Researcher: A helical valine, surrounded by binder side chains, marks this site on the FaeA-like protein from Serratia. The binder is a nanobody, numbered sequentially along its chain rather than by an antibody scheme.

Target: MKYKKHNAAFDKVMTALQVLSRVDCCPPDTLPPRDKWPKTRDIADYCDTNIYVSRYYLMKLVKKKKAHVSSVPDQKSLRWCIATPTRGGDISQ

Starting binder: QLQLVESGGGLVQAGGSMRLSCAASRNIVNLLMGWHRQAPGKQRELVAKIYRTIIIYADSVKGRFTISRDNTKNTVYLQMNSLKVEDTAVYYCAATNPLGFGRYWGQGTQVTVSS

How do they meet?

Modeller: The binder's Leu32, Tyr51 and Ile54 gather around that valine, target Val19, while its Lys49 forms a salt bridge with target Asp24. All structures and binding effects here are computed, and would need experiments to confirm them. Each variant is built on the best design so far, the reference, and compared with it.

Researcher: Would mutating the binder's Arg52 to Ile and Leu99 to Trp disrupt binding?

Modeller: Yes, predicted binding weakens. Arg52 in CDR2 has no steady partner, while Leu99 in CDR3 rests against target Asp11. The variant has no reliable pose. Tryptophan may be too bulky there, but either mutation could be responsible.

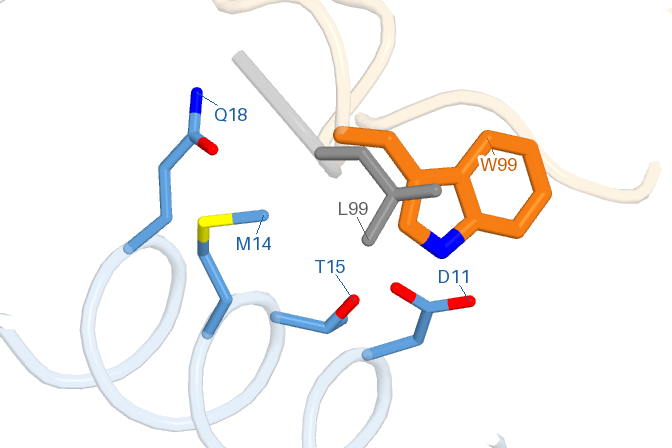
Leu99 to Trp, with the old side chain gray, the new one orange, and target Asp11, Met14, Thr15 and Gln18 blue. Each close-up shows one of several predicted models, with close polar atoms joined by dashes; the text counts only contacts that most of the models share.

Researcher: Does Tyr57 to Asp with Thr96 to Tyr reduce affinity?

Modeller: Yes, it reduces predicted affinity. Tyr57 in CDR2 only grazes target Arg22, as Thr96 in CDR3 does target Gln18. The variant cannot be placed confidently, and such light contacts don't explain the loss.

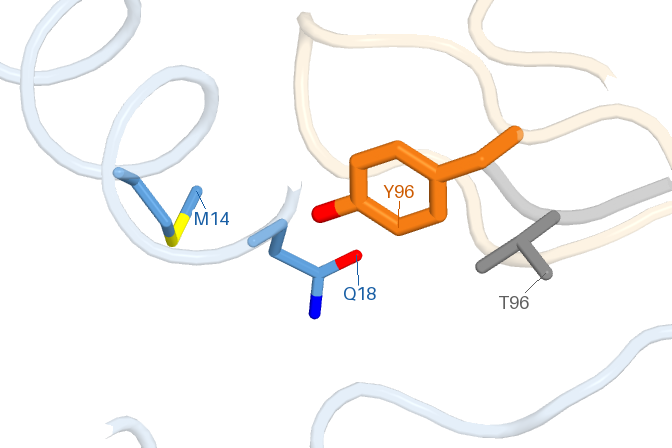
Thr96 to Tyr beside target Met14 and Gln18.

Researcher: Suppose Ile54 to Thr, Gly100 to Glu and Gly102 to Leu were introduced. What would happen?

Modeller: Binding is predicted to improve, and this becomes the reference. In CDR2, Thr54 keeps isoleucine's packing against target Val19 and Tyr46 and adds a hydrogen bond to that tyrosine. In CDR3, both glycines only brush the target; Glu100 finds no steady partner, but Leu102 reaches target Ile91. Elsewhere, binder Phe101 settles against target Gln18, and binder Leu46 gains a backbone hydrogen bond with target Asp24. The added packing and bonding may both help, though no mutation is isolated.

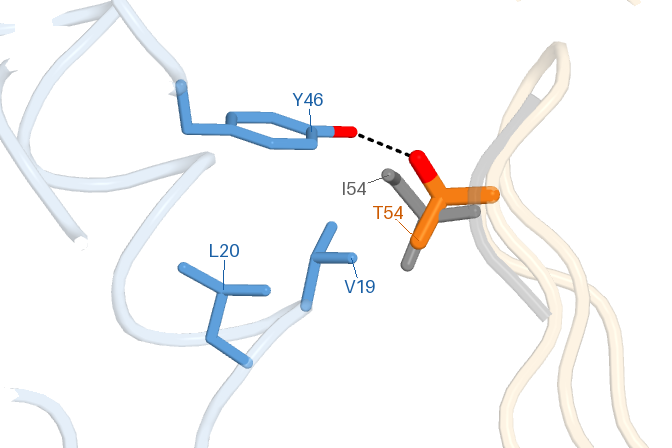
Ile54 to Thr beside target Val19, Leu20 and Tyr46.

Researcher: I'm deciding whether to order Tyr51 to Asn with Phe101 to Ile. Does it bind better or worse than the reference?

Modeller: Far worse, by prediction. Tyr51 in CDR2 covers target Thr15 and Val19, and Phe101 lies against target Met14, Gln18, Lys66 and Ile82. No dependable pose remains, perhaps because the smaller replacements cannot cover what the rings do.

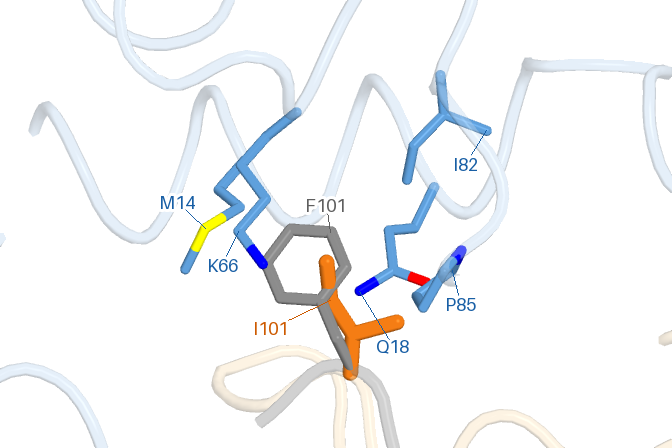
Phe101 to Ile, overlaid on the earlier pose, near target Met14, Gln18 and Ile82.

Researcher: Would Lys49 to Asn with Pro98 to Gln disrupt binding?

Modeller: Yes, modelled binding is severely disrupted, with no trustworthy pose. Besides its salt bridge, Lys49 in CDR2 hydrogen-bonds to the target backbone at Gln18, Val19 and Ser21. Pro98 in CDR3 touches target Thr15 and Gln18, bonding to the latter through its backbone. Asparagine lacks lysine's reach and charge, and glutamine may loosen the loop.

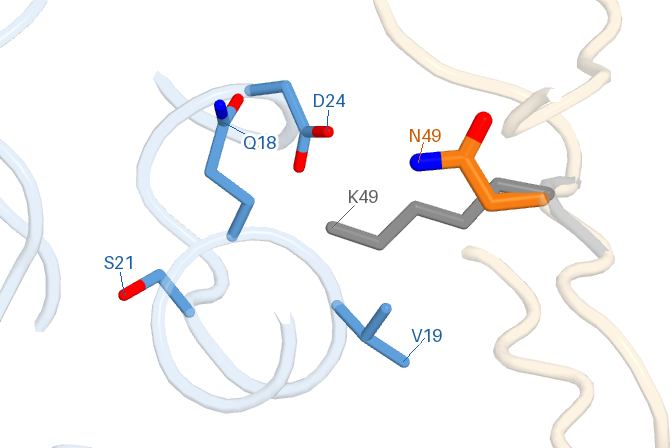
Lys49 to Asn, overlaid on the earlier pose, near target Gln18, Val19, Ser21 and Asp24.

Researcher: Does Tyr51 to Ser with Arg103 to Leu reduce affinity?

Modeller: Yes, computed affinity falls sharply, and the pose is uncertain. Arg103 in CDR3 pairs backbone to backbone with target Ile91, which leucine could in principle also do. Losing the tyrosine ring over target Thr15 and Val19 therefore seems the likelier cause.

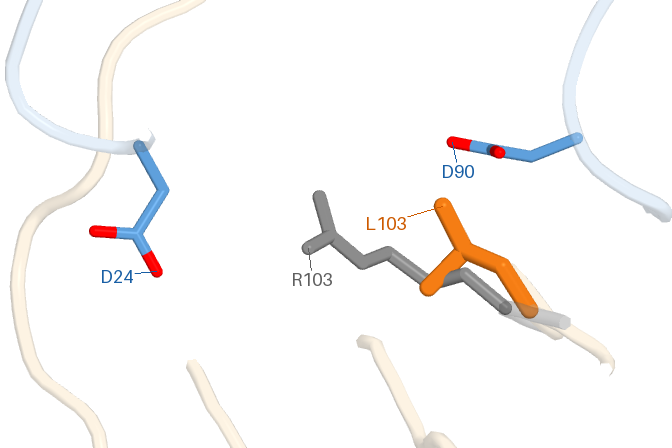
Arg103 to Leu, overlaid on the earlier pose, near target Asp24 and Asp90.

Researcher: Suppose the binder carried Lys49 to Arg and Thr54 to Val. What then?

Modeller: Little change in binding is expected, so the reference stays. Arg49 keeps the salt bridge and the bonds to target Val19 and Ser21, though not Gln18. Val54 holds target Val19 but loses Tyr46, suggesting that threonine's hydrogen bond is dispensable. Binder Ile56 shifts from target Leu20 to Arg22.

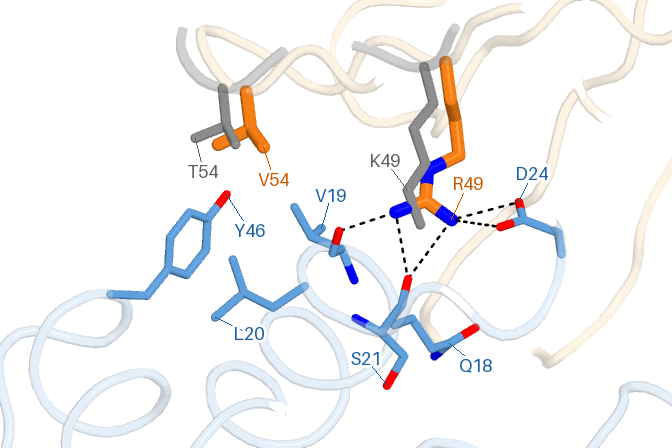
Lys49 to Arg and Thr54 to Val near target Val19, Ser21, Asp24 and Tyr46.

Researcher: If I order Lys49 to Ala with Asn97 to Arg, should I expect better or worse binding?

Modeller: Neither; predicted binding is about the same, and neither mutation is kept. Ala49 gives up lysine's polar bonds and just skims target Thr15 and Val19, while CDR3 position 97 grazes target Gln18 before and after. The binder adopts a different pose, which may be how it manages without lysine.

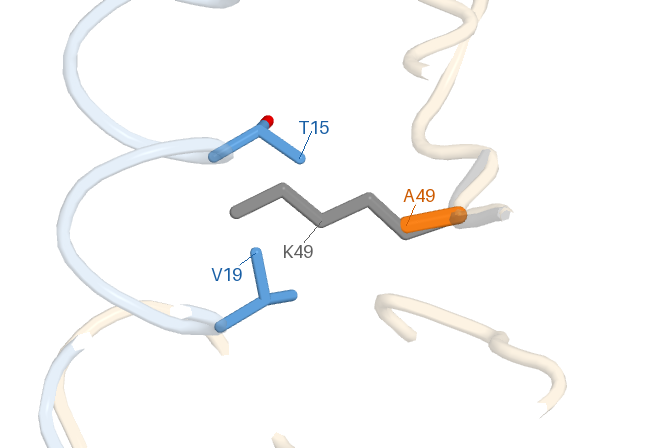
Lys49 to Ala near target Thr15 and Val19, with the old binder overlaid on the new pose.

Researcher: Would Tyr51 to Leu with Pro98 to Lys disrupt binding?

Modeller: Yes, predicted binding suffers badly, leaving no convincing pose. Both original residues lean on target Thr15. Leucine is hydrophobic but lacks a flat ring, and lysine swaps proline's rigidity for a flexible, charged chain. Either could spoil the fit against the helix.

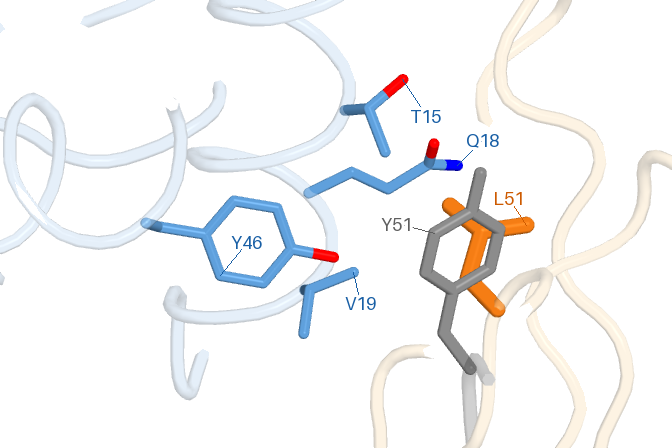
Tyr51 to Leu beside target Thr15, Gln18, Val19 and Tyr46.

Researcher: Does Tyr51 to Asn with Phe101 to Tyr lower affinity?

Modeller: Yes, it greatly lowers modelled affinity, and the placement is unreliable. Keeping a ring at binder position 101 is not enough here. The added hydroxyl may sit poorly near target Met14 and Ile82, or losing Tyr51's packing may account for everything.

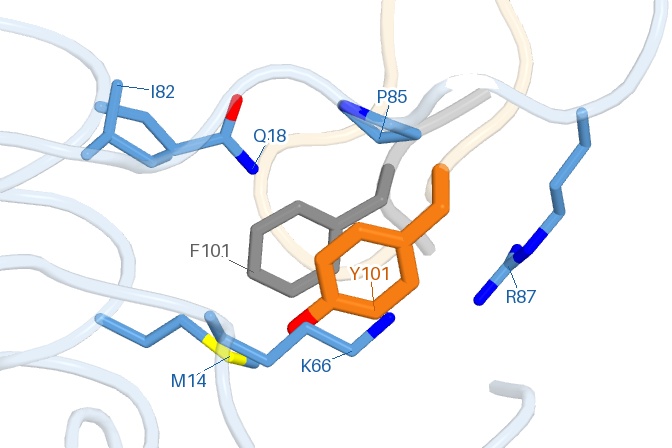
Phe101 to Tyr, overlaid on the earlier pose, near target Met14, Lys66 and Ile82.

Researcher: What would happen with Tyr51 to Val and Phe101 to Ser?

Modeller: Binding would probably weaken greatly, and the prediction offers no secure pose. Valine has less surface to lay over target Val19, and small, polar serine presumably leaves target Met14 and Ile82 uncovered.

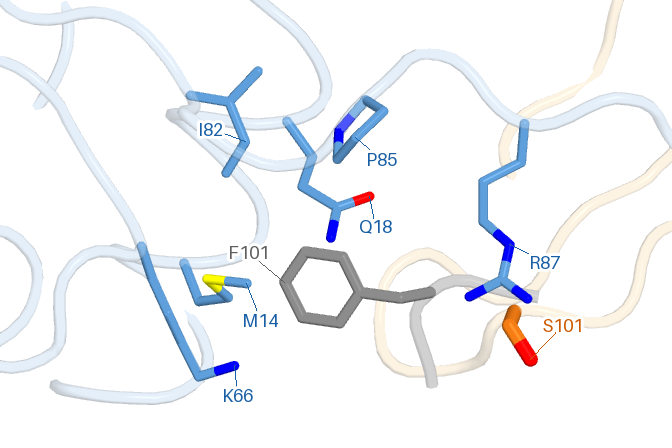
Phe101 to Ser among target Met14, Gln18, Lys66 and Ile82.

Researcher: I'm considering Tyr51 to Lys, Phe101 to Val and Leu102 to Phe together. Better or worse?

Modeller: Much worse; computed binding drops and the pose is unresolved. A new ring at position 102, where leucine meets target Ile91, apparently cannot make up for those removed from the target helix, and could itself fit poorly.

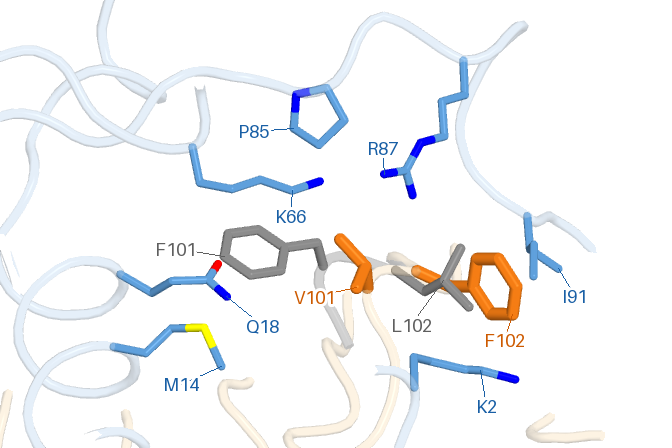
Phe101 to Val and Leu102 to Phe, overlaid on the earlier pose, near target Met14, Gln18 and Ile91.

Researcher: Would Leu99 to Phe with Arg103 to Glu disrupt binding?

Modeller: Yes, a large loss is predicted, without a credible pose. Leu99 fits against target Asp11 and Met14, where a ring may be awkward. Reversing the charge at binder position 103 could also repel target Asp24 or Asp90 and unsettle the backbone pairing with target Ile91.

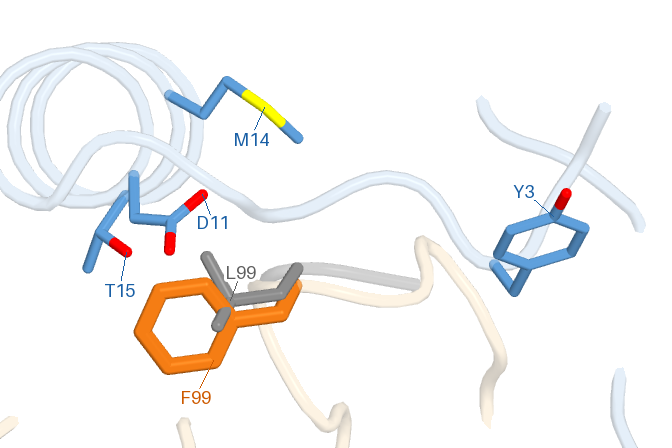
Leu99 to Phe beside target Tyr3, Asp11, Met14 and Thr15.

Researcher: Do Ile28 to Val, Glu100 to Leu and Leu102 to Lys reduce affinity?

Modeller: No, predicted affinity stays about level, and the reference stands. Position 28 in CDR1 and position 100 have no steady partner before or after. Lys102 loses leucine's contact with target Ile91, and binder Trp105 parts from target Asp90, so neither contact seems essential.

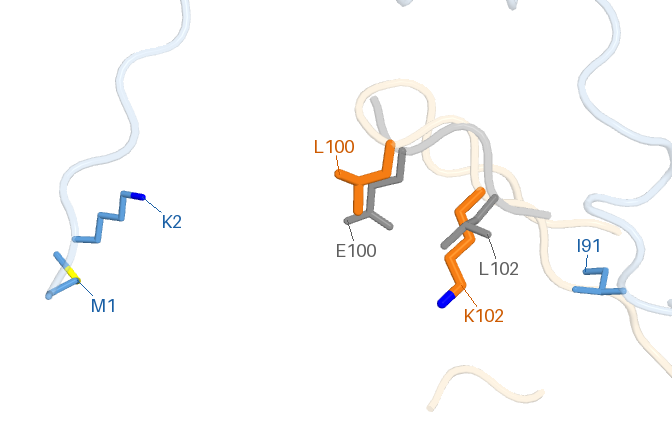
Leu102 to Lys and Glu100 to Leu near target Met1, Lys2 and Ile91.

Researcher: Suppose Lys49 to Leu and Phe101 to His were introduced. How would binding respond?

Modeller: It is expected to weaken steeply, with no well-defined pose. Leucine cannot supply lysine's hydrogen bonds or salt bridge, and histidine offers target Met14 and Ile82 a smaller, more polar ring. Since the Ala49 variant holds up, I lean toward histidine as the cause.

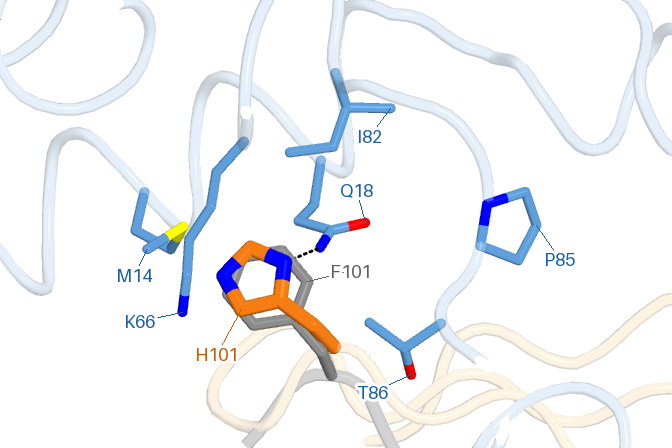
Phe101 to His among target Met14, Gln18, Lys66 and Ile82.

Researcher: Before I order Ile56 to Trp with Phe101 to Val, does it bind better or worse?

Modeller: Far worse in the prediction, which cannot place it reliably. Ile56 in CDR2 sits against target Leu20, where tryptophan might crowd the helix. Valine is probably too short to span Phe101's patch.

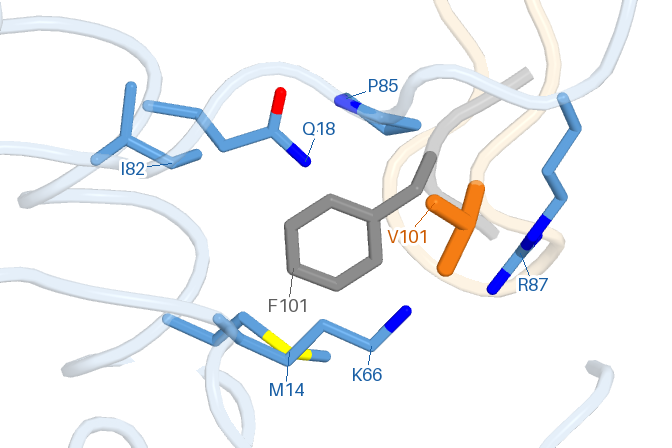
Phe101 to Val, overlaid on the earlier pose, near target Met14, Gln18 and Ile82.

Researcher: Would Lys49 to His, Thr96 to Ser and Leu99 to Tyr disrupt binding?

Modeller: Yes, modelled binding is heavily disrupted, and the pose is doubtful. Histidine may miss lysine's backbone partners, and tyrosine again puts a ring where leucine meets target Asp11 and Met14. Thr96 only brushes target Gln18, but the effects cannot be separated.

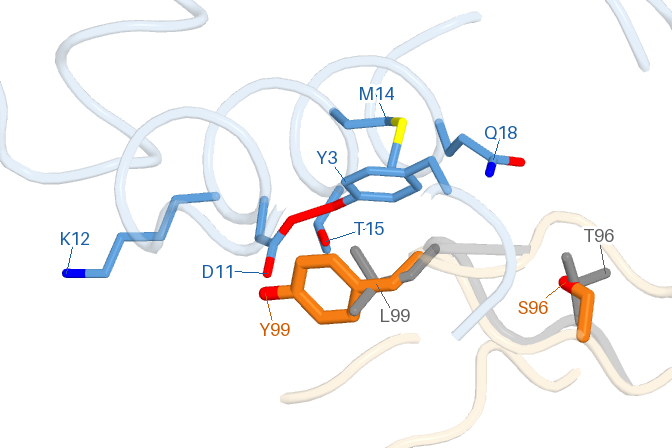
Leu99 to Tyr and Thr96 to Ser, overlaid on the earlier pose, near target Asp11, Met14 and Gln18.

Researcher: Does Thr96 to Glu with Asn97 to Trp reduce affinity?

Modeller: No, it raises predicted affinity greatly, making this the reference. Local contacts don't explain it: both old residues graze target Gln18, Glu96 still does, and Trp97 has no steady partner. Farther away, the binder's framework Asp59 gains salt bridges with target Arg22 and Lys36, and binder Ile56 also meets that arginine. Meanwhile, Lys49 loses its bridge to target Asp24, Tyr51 its contact with target Thr15, and Thr54 its bond to target Tyr46. The pair may reshape CDR3 and so adjust how the binder sits.

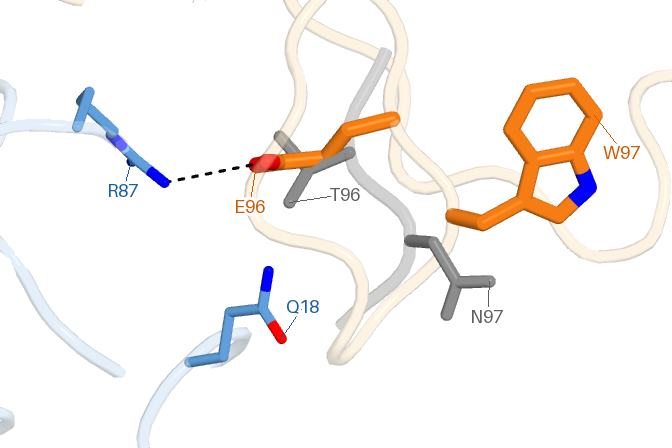
Thr96 to Glu and Asn97 to Trp near target Gln18 and Arg87.

Researcher: Suppose Arg52 to Glu and Leu102 to Val were added. What would happen?

Modeller: Binding is predicted to improve, and both are kept. Glu52 lightly touches target Tyr46, whereas arginine has no steady contact. Val102 retains leucine's packing with target Ile91 but not Gly89. The smaller side chain may let the neighbouring backbones fit together better, though these contacts don't settle the cause.

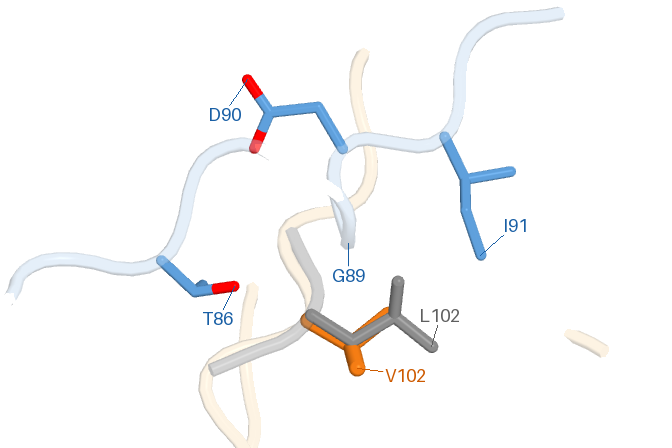
Leu102 to Val beside target Thr86, Gly89, Asp90 and Ile91.

Researcher: Which design is best overall?

Modeller: That one, with a confident modelled interface and far better predicted binding than the start. It carries Arg52 to Glu, Ile54 to Thr, Thr96 to Glu, Asn97 to Trp, Gly100 to Glu and Gly102 to Val.

Final binder: QLQLVESGGGLVQAGGSMRLSCAASRNIVNLLMGWHRQAPGKQRELVAKIYETTIIYADSVKGRFTISRDNTKNTVYLQMNSLKVEDTAVYYCAAEWPLEFVRYWGQGTQVTVSS

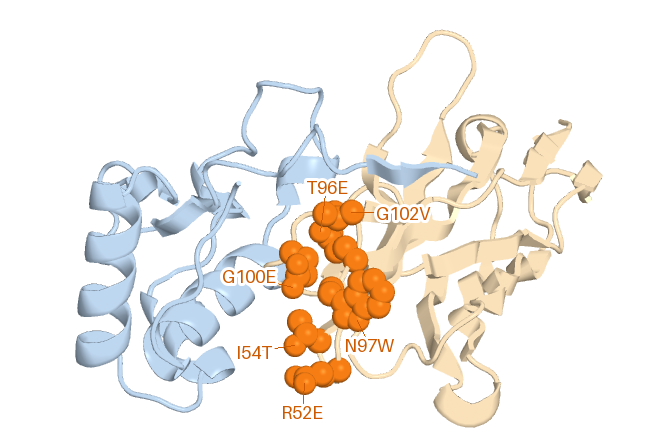
The final complex, with the target pale blue, the binder pale orange, and side chains that differ from the start as orange spheres.

Researcher: What does this target want from a binder?

Modeller: The predictions favor hydrophobic cover along its helix: Tyr51's ring on target Val19, Phe101's ring against target Met14, Gln18 and Ile82, and aliphatic Leu99 by target Asp11 and Met14. A long, positive side chain at binder position 49 suits the target backbone around Val19, although another pose does without it.

Around that core, the best design uses acidic side chains: Asp59 pairs with target Arg22 and Lys36, Glu100 with target Lys5, and Glu96 hydrogen-bonds to target Gln18. The binder's Arg103 bridges to target Asp24 and, like its Trp105, pairs backbones with target Ile91. The predictions favor keeping Glu96 with Trp97, and Glu52 with Val102.

They disfavor replacing the binder's Tyr51, Phe101, Pro98 or Arg103, or putting an aromatic ring at position 99. Each of those warnings rests on combined mutations, and the evidence recurs most often for Tyr51 and Phe101.